Biochemist: This site on the CRISPR-associated exonuclease Cas4 from Gammaproteobacteria mixes basic side chains, an acidic patch and exposed hydrophobic groups. How can a 67-residue minibinder satisfy all three?

The target is: MSVPASLIRQYCFCPRIPYFQHIIGIKAPTPLWVQQGLDFHQRARILSKSRTLKRYNCSEGSIMFDVKLKSKVDQIHGIADALIFTEDEIIVVEFKLSCRRPTRGQKQQLAAYALCAELQYRKPVSKGYISYESSGKAHFVKLDNKLKADVGKTVGAIIQMEDNQLIPDTAASSEQCGQCEYLNFCNDR

The starting binder is: GLSPRERLEEFLLDLGDMYDFFRETVKDMRYHFAEKGGSDEEQRAAYQRFLASYLAGVRAKIEEYLQ

The two are predicted to dock like this:
Amino acid sequence: MSVPASLIRQYCFCPRIPYFQHIIGIKAPTPLWVQQGLDFHQRARILSKSRTLKRYNCSEGSIMFDVKLKSKVDQIHGIADALIFTEDEIIVVEFKLSCRRPTRGQKQQLAAYALCAELQYRKPVSKGYISYESSGKAHFVKLDNKLKADVGKTVGAIIQMEDNQLIPDTAASSEQCGQCEYLNFCNDR
Amino acid sequence: GLSPRERLEEFLLDLGDMYDFFRETVKDMRYHFAEKGGSDEEQRAAYQRFLASYLAGVRAKIEEYLQ
Repeated sequence: MSVPASLIRQYCFCPRIPYFQHIIGIKAPTPLWVQQGLDFHQRARILSKSRTLKRYNCSEGSIMFDVKLKSKVDQIHGIADALIFTEDEIIVVEFKLSCRRPTRGQKQQLAAYALCAELQYRKPVSKGYISYESSGKAHFVKLDNKLKADVGKTVGAIIQMEDNQLIPDTAASSEQCGQCEYLNFCNDR
Repeated sequence: GLSPRERLEEFLLDLGDMYDFFRETVKDMRYHFAEKGGSDEEQRAAYQRFLASYLAGVRAKIEEYLQ
């Protein structure tokens, strides 16, 4: 079993969210509307590579978007929004519409992609960015060994939750579950 | 409480967070499609349930803001 990197972020926000994610269906095919959204993301490369690289403090490198990543060792999988390949390292970039400051879960999500990319491409990954779509600004996240270890602990907790059936039968308290079930933001207020 | 400007800003941030969550879930669905496949009917049903839930959440957030 492997854990999607997005679930690591959501677990850090609210541990009950992994249970609700189960209802989305792991085997669901990509609907046409979703595929059009993917194509839009790939086609909406508005900035030149030099401008994009400058935003992430890079003078040169290549950018891949929507990069499929998997690690059997770390038990993580997902699609990273962007990876920047330089000669010596890979940089992870995730795009956000919300202007909120990065959360611990978002930082762990970046580190989860880093662990996968290090294994998959055999290059070090120590730098990440949250790129804010509305402002055009990018927030640097250092992807150090402590953050990568925290990812491992979070993955372990999620897997143990499933194995031990720790998912609450109450569908959470109806008040909290209603707020968290769809969006996982109620505890951030 | 919050000033009218602060209430609007929180509302917009919440909508952004909801969209970011929706987009992440869609990425998870895309990963599974690329890995395992499945019946088109099952996949459309799962997506439609999630889209309905997302839109219901958006409507609820709008109603909350307007109160």

Structural biologist: Mostly through helix 1, which lays charged and aromatic side chains along the site, with a little help from helix 2. The structures and outcomes here are all computed, not measured.

Biochemist: What happens with R30→L + H32→D, in helix 1?

Structural biologist: R30 rests against target L38 and I79, while H32 has no stable partner. The pair is predicted to be neutral, so the starting design stays. The binder shifts, L30 only grazes the target, and D32 finds no partner either. The arginine's packing seems dispensable here.

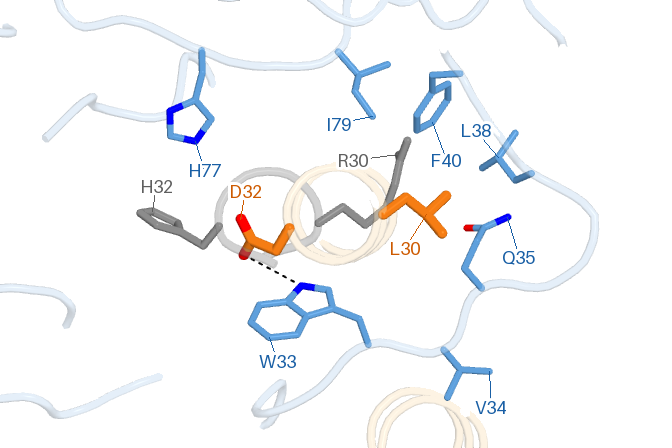
R30→L + H32→D near target W33, V34, L38 and I79, with old side chains gray, new ones orange and target residues blue. These views use one predicted model apiece and draw its polar contacts as dashes; the description keeps to bonds found in a majority of the models.

Biochemist: And R30→E + H32→I at the same positions?

Structural biologist: Again this replaces the arginine lying on target L38 and I79 and the unengaged histidine. The variant underperforms in silico and is dropped. It cannot be placed reliably on the target, so contacts offer no explanation.

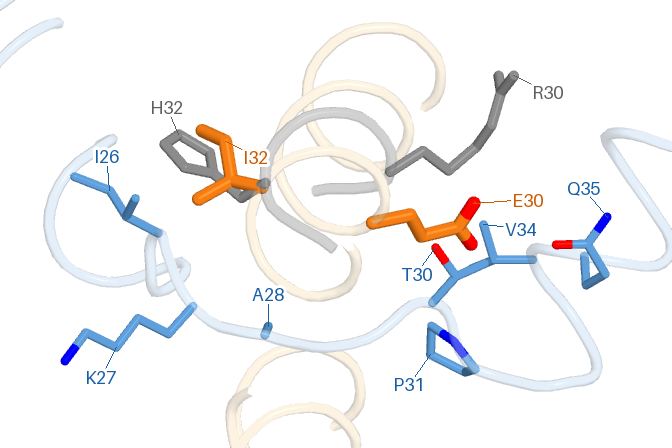
R30→E + H32→I laid onto the earlier design's pose, near target T30, P31 and V34.

Biochemist: What about Y31→F + F50→I?

Structural biologist: Y31 lies against target K68, H77, G78 and I79; F50, in helix 2, makes no lasting contact. The modelled interaction gets stronger, and this becomes the best design so far. F31 keeps the same neighbours, and I50 meets target P31. As the binder shifts, its M29 and F33 reach target W33 and its A34 reaches target K68, although R30 leaves target I79. Broader hydrophobic packing may explain the gain, but neither substitution can take the credit alone.

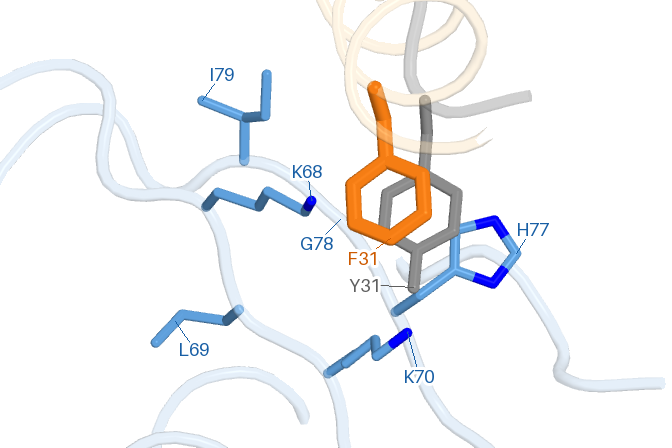
Y31→F beside target K68, H77, G78 and I79.

Biochemist: Building on that, what does D17→L do?

Structural biologist: D17, in helix 1, hydrogen-bonds to target S98 and forms a salt bridge with target R100. Leucine is expected to reduce affinity and is not kept. It touches S98 but can make neither polar bond, and in the shifted pose binder E10 and D14 also lose their bridges to R100. D17 probably anchors this acidic cluster.

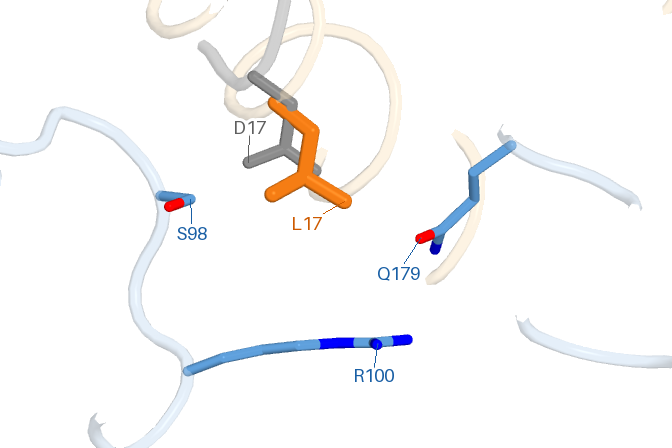
D17→L near target S98 and R100.

Biochemist: How does D14→Y + H32→V compare?

Structural biologist: D14 pairs with target R100, and H32 now leans on target W33. Predicted binding is about the same, so neither substitution carries forward. Y14 only brushes R100, V32 has no stable contact, and a shift costs helix 2 some packing. Binder E10 and D17 may be enough to satisfy that arginine.

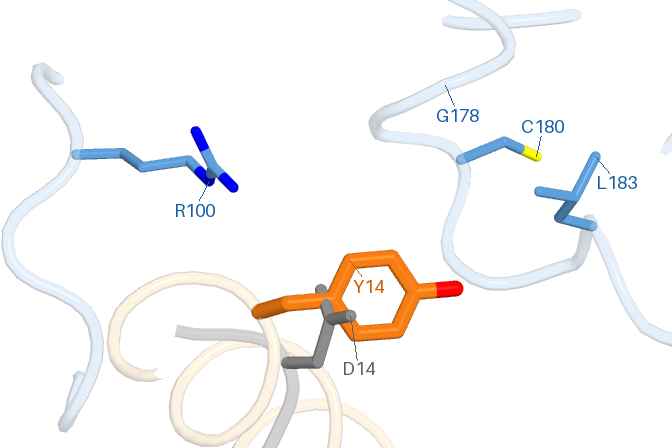
D14→Y near target R100, G178 and C180.

Biochemist: Suppose the tyrosine returns, in F31→Y + Q43→E?

Structural biologist: F31 sits on the target strands around K68 and I79, and Q43, in helix 2, touches target W33 and V34. This step is predicted to be neutral and is not adopted. Y31 keeps the ring's contacts, E43 disengages, and some packing on target L32 and W33 goes as the binder moves. Either ring appears acceptable at position 31.

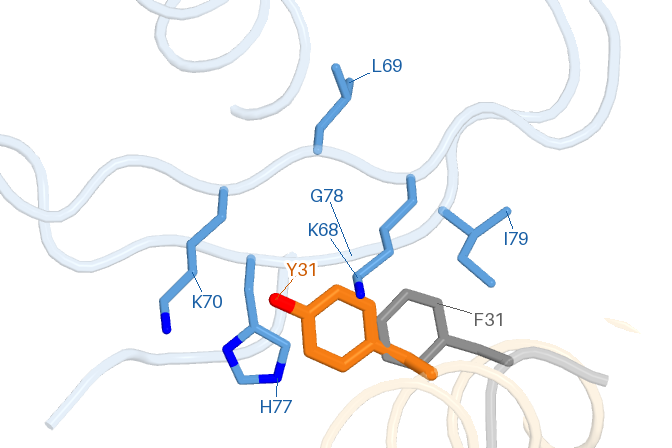
F31→Y beside target K68, H77, G78 and I79.

Biochemist: What about R44→S, also in helix 2?

Structural biologist: R44 only skims target W33, V34 and Q35. The modelled interaction is essentially unchanged, and arginine stays. Serine makes no lasting contact, but there was probably little to lose.

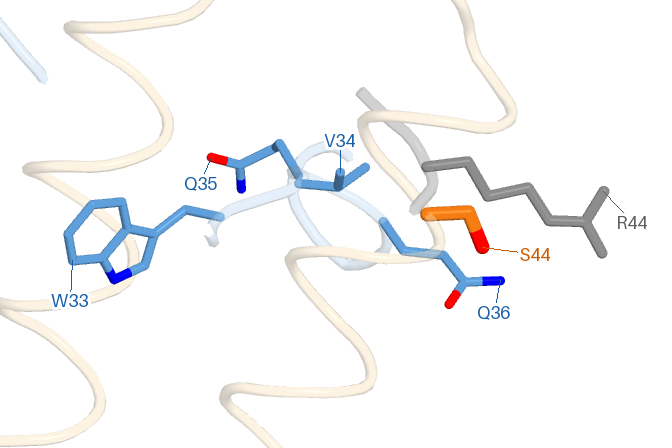
R44→S near target W33, V34, Q35 and Q36.

Biochemist: And nearby, E42→V?

Structural biologist: E42 lies at the fringe of target L32, W33 and V34. The variant performs comparably in silico, leaving the best design so far in place. Valine merely grazes W33 and V34, apparently too lightly for its hydrophobicity to matter.

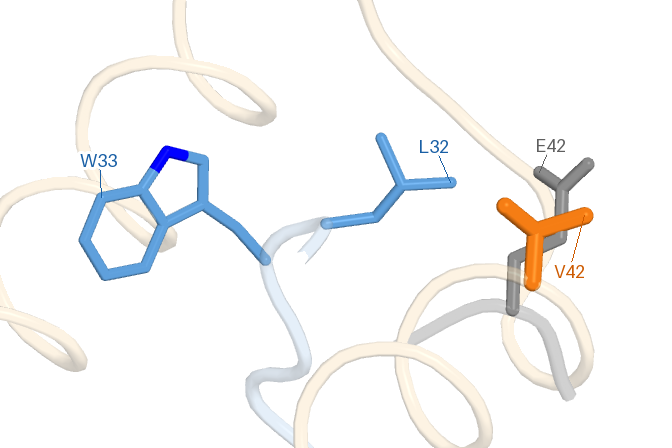
E42→V near target L32 and W33.

Biochemist: What follows from F33→S + A46→F?

Structural biologist: F33, in helix 1, and A46, in helix 2, both nestle against target L32 and W33, with A46 also touching target P31. The pair is predicted to diminish binding and is set aside. The binder moves: S33 barely reaches target T30, F46 settles on target K27, A28 and P29, and binder M29, A34 and I50 lose packing contacts. Removing a ring at one position and adding one at another plausibly spoils the fit around this loop.

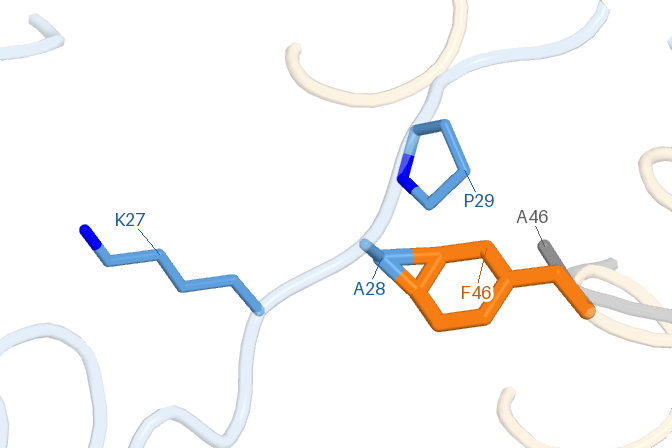
A46→F near target K27, A28 and P29, with the old binder laid onto the new pose.

Biochemist: Back in helix 1, what does F21→E do?

Structural biologist: F21 makes only glancing contact with target Q10 at this stage. Glutamate is expected to enhance affinity, and it joins F31 and I50 in the best design so far. E21 forms a salt bridge with target R9 and a hydrogen bond with Q10, while binder E24 loses its packing on target S6 and nears the like charge of target D81. The likely advantage is that a carboxylate satisfies polar partners that the ring left unused.

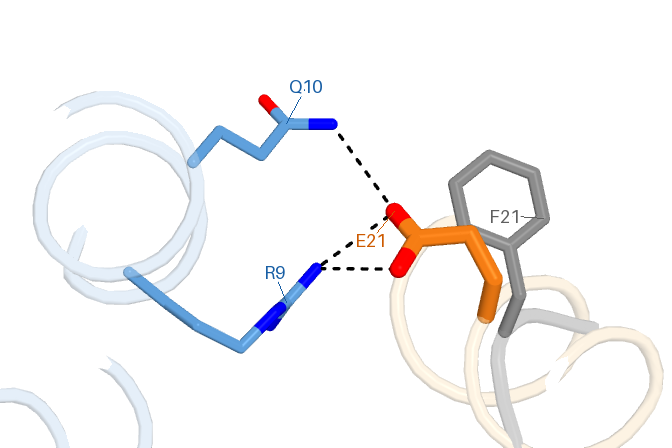
F21→E beside target R9 and Q10.

Biochemist: From there, how does K27→H fare?

Structural biologist: Binder K27, in helix 1, bridges target D81 and E94, lies against target I79 and hydrogen-bonds to its backbone. The modelled interaction gets much weaker, so lysine stays. Histidine keeps the I79 contacts, touches D81 and hydrogen-bonds to target D66, but both salt bridges vanish. Being shorter and mostly uncharged, it probably cannot balance the acidic patch.

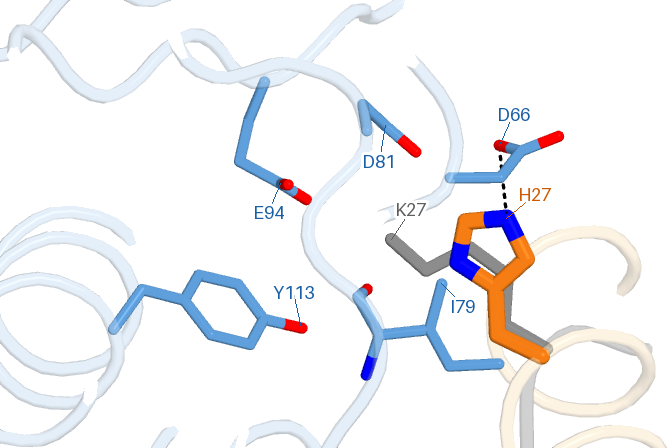
K27→H among target D66, I79, D81 and E94.

Biochemist: What about E10→Q + R23→M, along the same helix?

Structural biologist: E10 pairs with target R100; R23 pairs with target D81 and hydrogen-bonds to the backbone of target F95. Together the substitutions are predicted to be deleterious and are dropped. In the altered pose, binder Q10 hardly reaches R100 and M23 has no stable partner. Lost charge pairing is the likely cause, though the two effects cannot be separated.

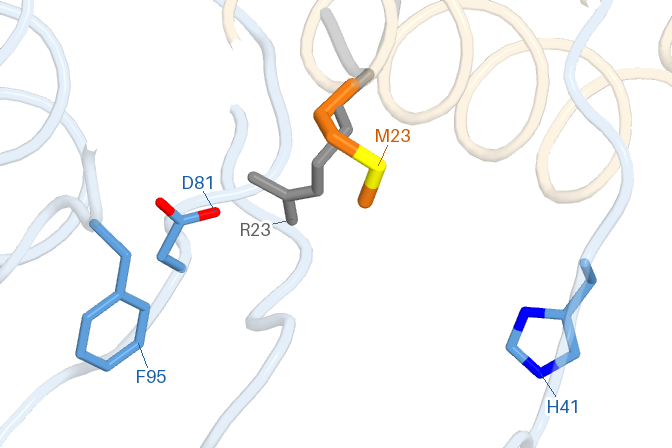
R23→M near target H41, D81 and F95.

Biochemist: And R44→M?

Structural biologist: Here R44 just brushes target W33, Q35 and Q36. Affinity is expected to stay about level, and the substitution is not retained. Like serine, methionine makes no persistent contact, suggesting that this position contributes little.

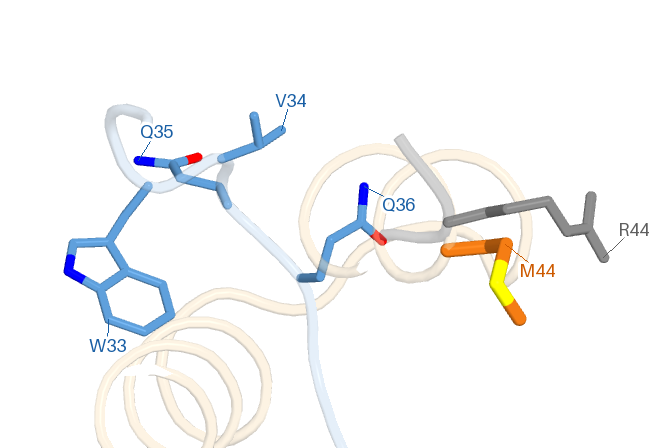
R44→M near target W33, V34, Q35 and Q36.

Biochemist: What happens with L13→S + E24→V, in helix 1?

Structural biologist: L13 rests on target C99 and R100. E24 hydrogen-bonds to target Q109 but sits close to the target's acidic D81 and E94. The variant underperforms by a wide margin in silico and is discarded. S13 retains only R100, and V24 touches target S6. Losing the leucine's packing, the hydrogen bond or both seems to outweigh any relief from charge repulsion.

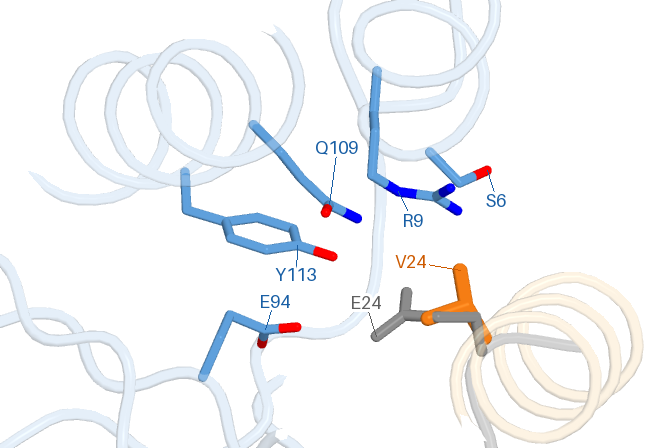
E24→V among target S6, E94 and Q109.

Biochemist: How about two aromatics, E10→W + K27→Y?

Structural biologist: E10 bridges to target R100, and K27 engages target I79, D81 and E94. This step is predicted to diminish binding sharply and is not carried forward. No dependable pose emerges, so the new contacts are unknown. The result fits a need for positive charge at position 27, although the tryptophan may contribute too.

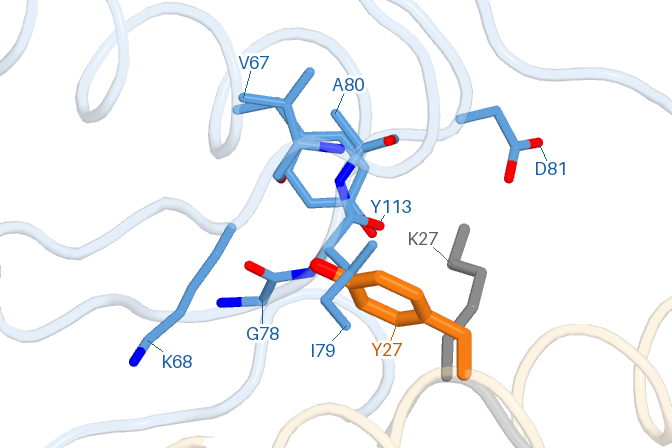
K27→Y laid onto the earlier design's pose, near target I79, D81 and Y113.

Biochemist: What does Y19→E + R49→K do?

Structural biologist: Y19, in helix 1, lies against target L97; R49, in helix 2, grazes target P31. The modelled interaction weakens, so both original residues stay. E19 still touches L97, while K49 has no stable partner. The binder shifts, and its R23 abandons target D81 and F95 for target E133. A carboxylate is probably a poorer neighbour for leucine than a ring is, and the diverted arginine may add to the cost.

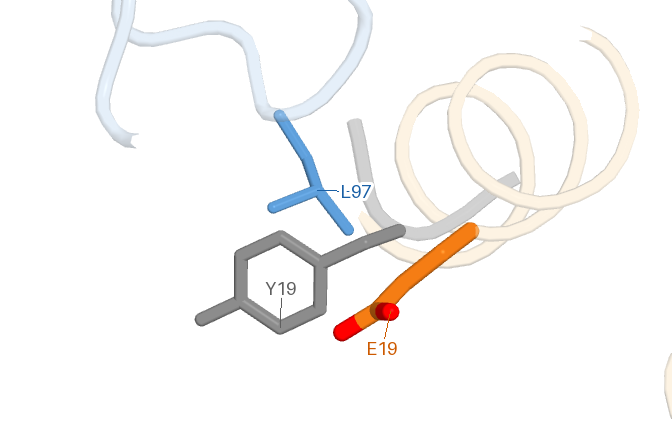
Y19→E beside target L97.

Biochemist: And D28→S + A46→K?

Structural biologist: D28, in helix 1, hydrogen-bonds to target S6, while A46 now only skims the target loop from P31 to V34. The pair is expected to reduce affinity and is not kept. With the binder repositioned, S28 has no lasting contact and K46 lies on target W33. The lost hydrogen bond or the added bulk at position 46 could be responsible.

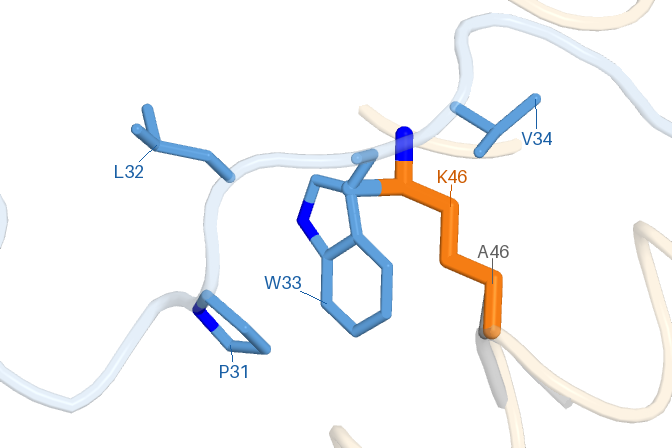
A46→K near target P31, L32, W33 and V34.

Biochemist: Which design ranks highest overall?

Structural biologist: The one carrying Y31→F + F50→I and F21→E, which far outperforms the start in silico and has a confidently predicted interface.

Its sequence is: GLSPRERLEEFLLDLGDMYDEFRETVKDMRFHFAEKGGSDEEQRAAYQRILASYLAGVRAKIEEYLQ

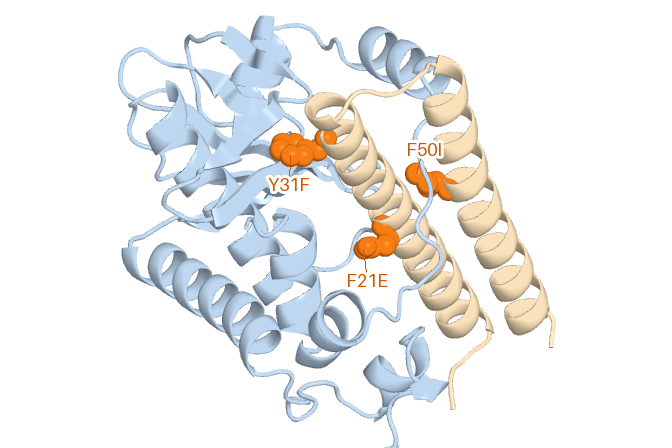
The whole final complex, with the target pale blue, the binder pale orange and side chains that differ from the start as orange spheres.

Biochemist: So what does this target want from a binder?

Structural biologist: The predictions favor a helix whose charges complement each patch it crosses. Binder D17, flanked by E10 and D14, meets target R100, and a glutamate at position 21 engages target R9 and Q10. The target's acidic D81 and E94 call for long, positive side chains, most clearly lysine at binder position 27 and probably arginine at 23.

Hydrophobic packing appears to support those charges: binder L13 on target C99, Y19 on target L97, either ring at position 31 on the target strands around I79, and F33 on target W33. The hydrogen bonds of binder E24 and D28 also look worth keeping, though the evidence for all of these comes from paired substitutions.

Binder positions 42 and 44 tolerate the substitutions tried. The predictions argue against removing the charge at 17 or 27 and, less certainly, against adding bulk at 46 or placing an acid at 19 or 30.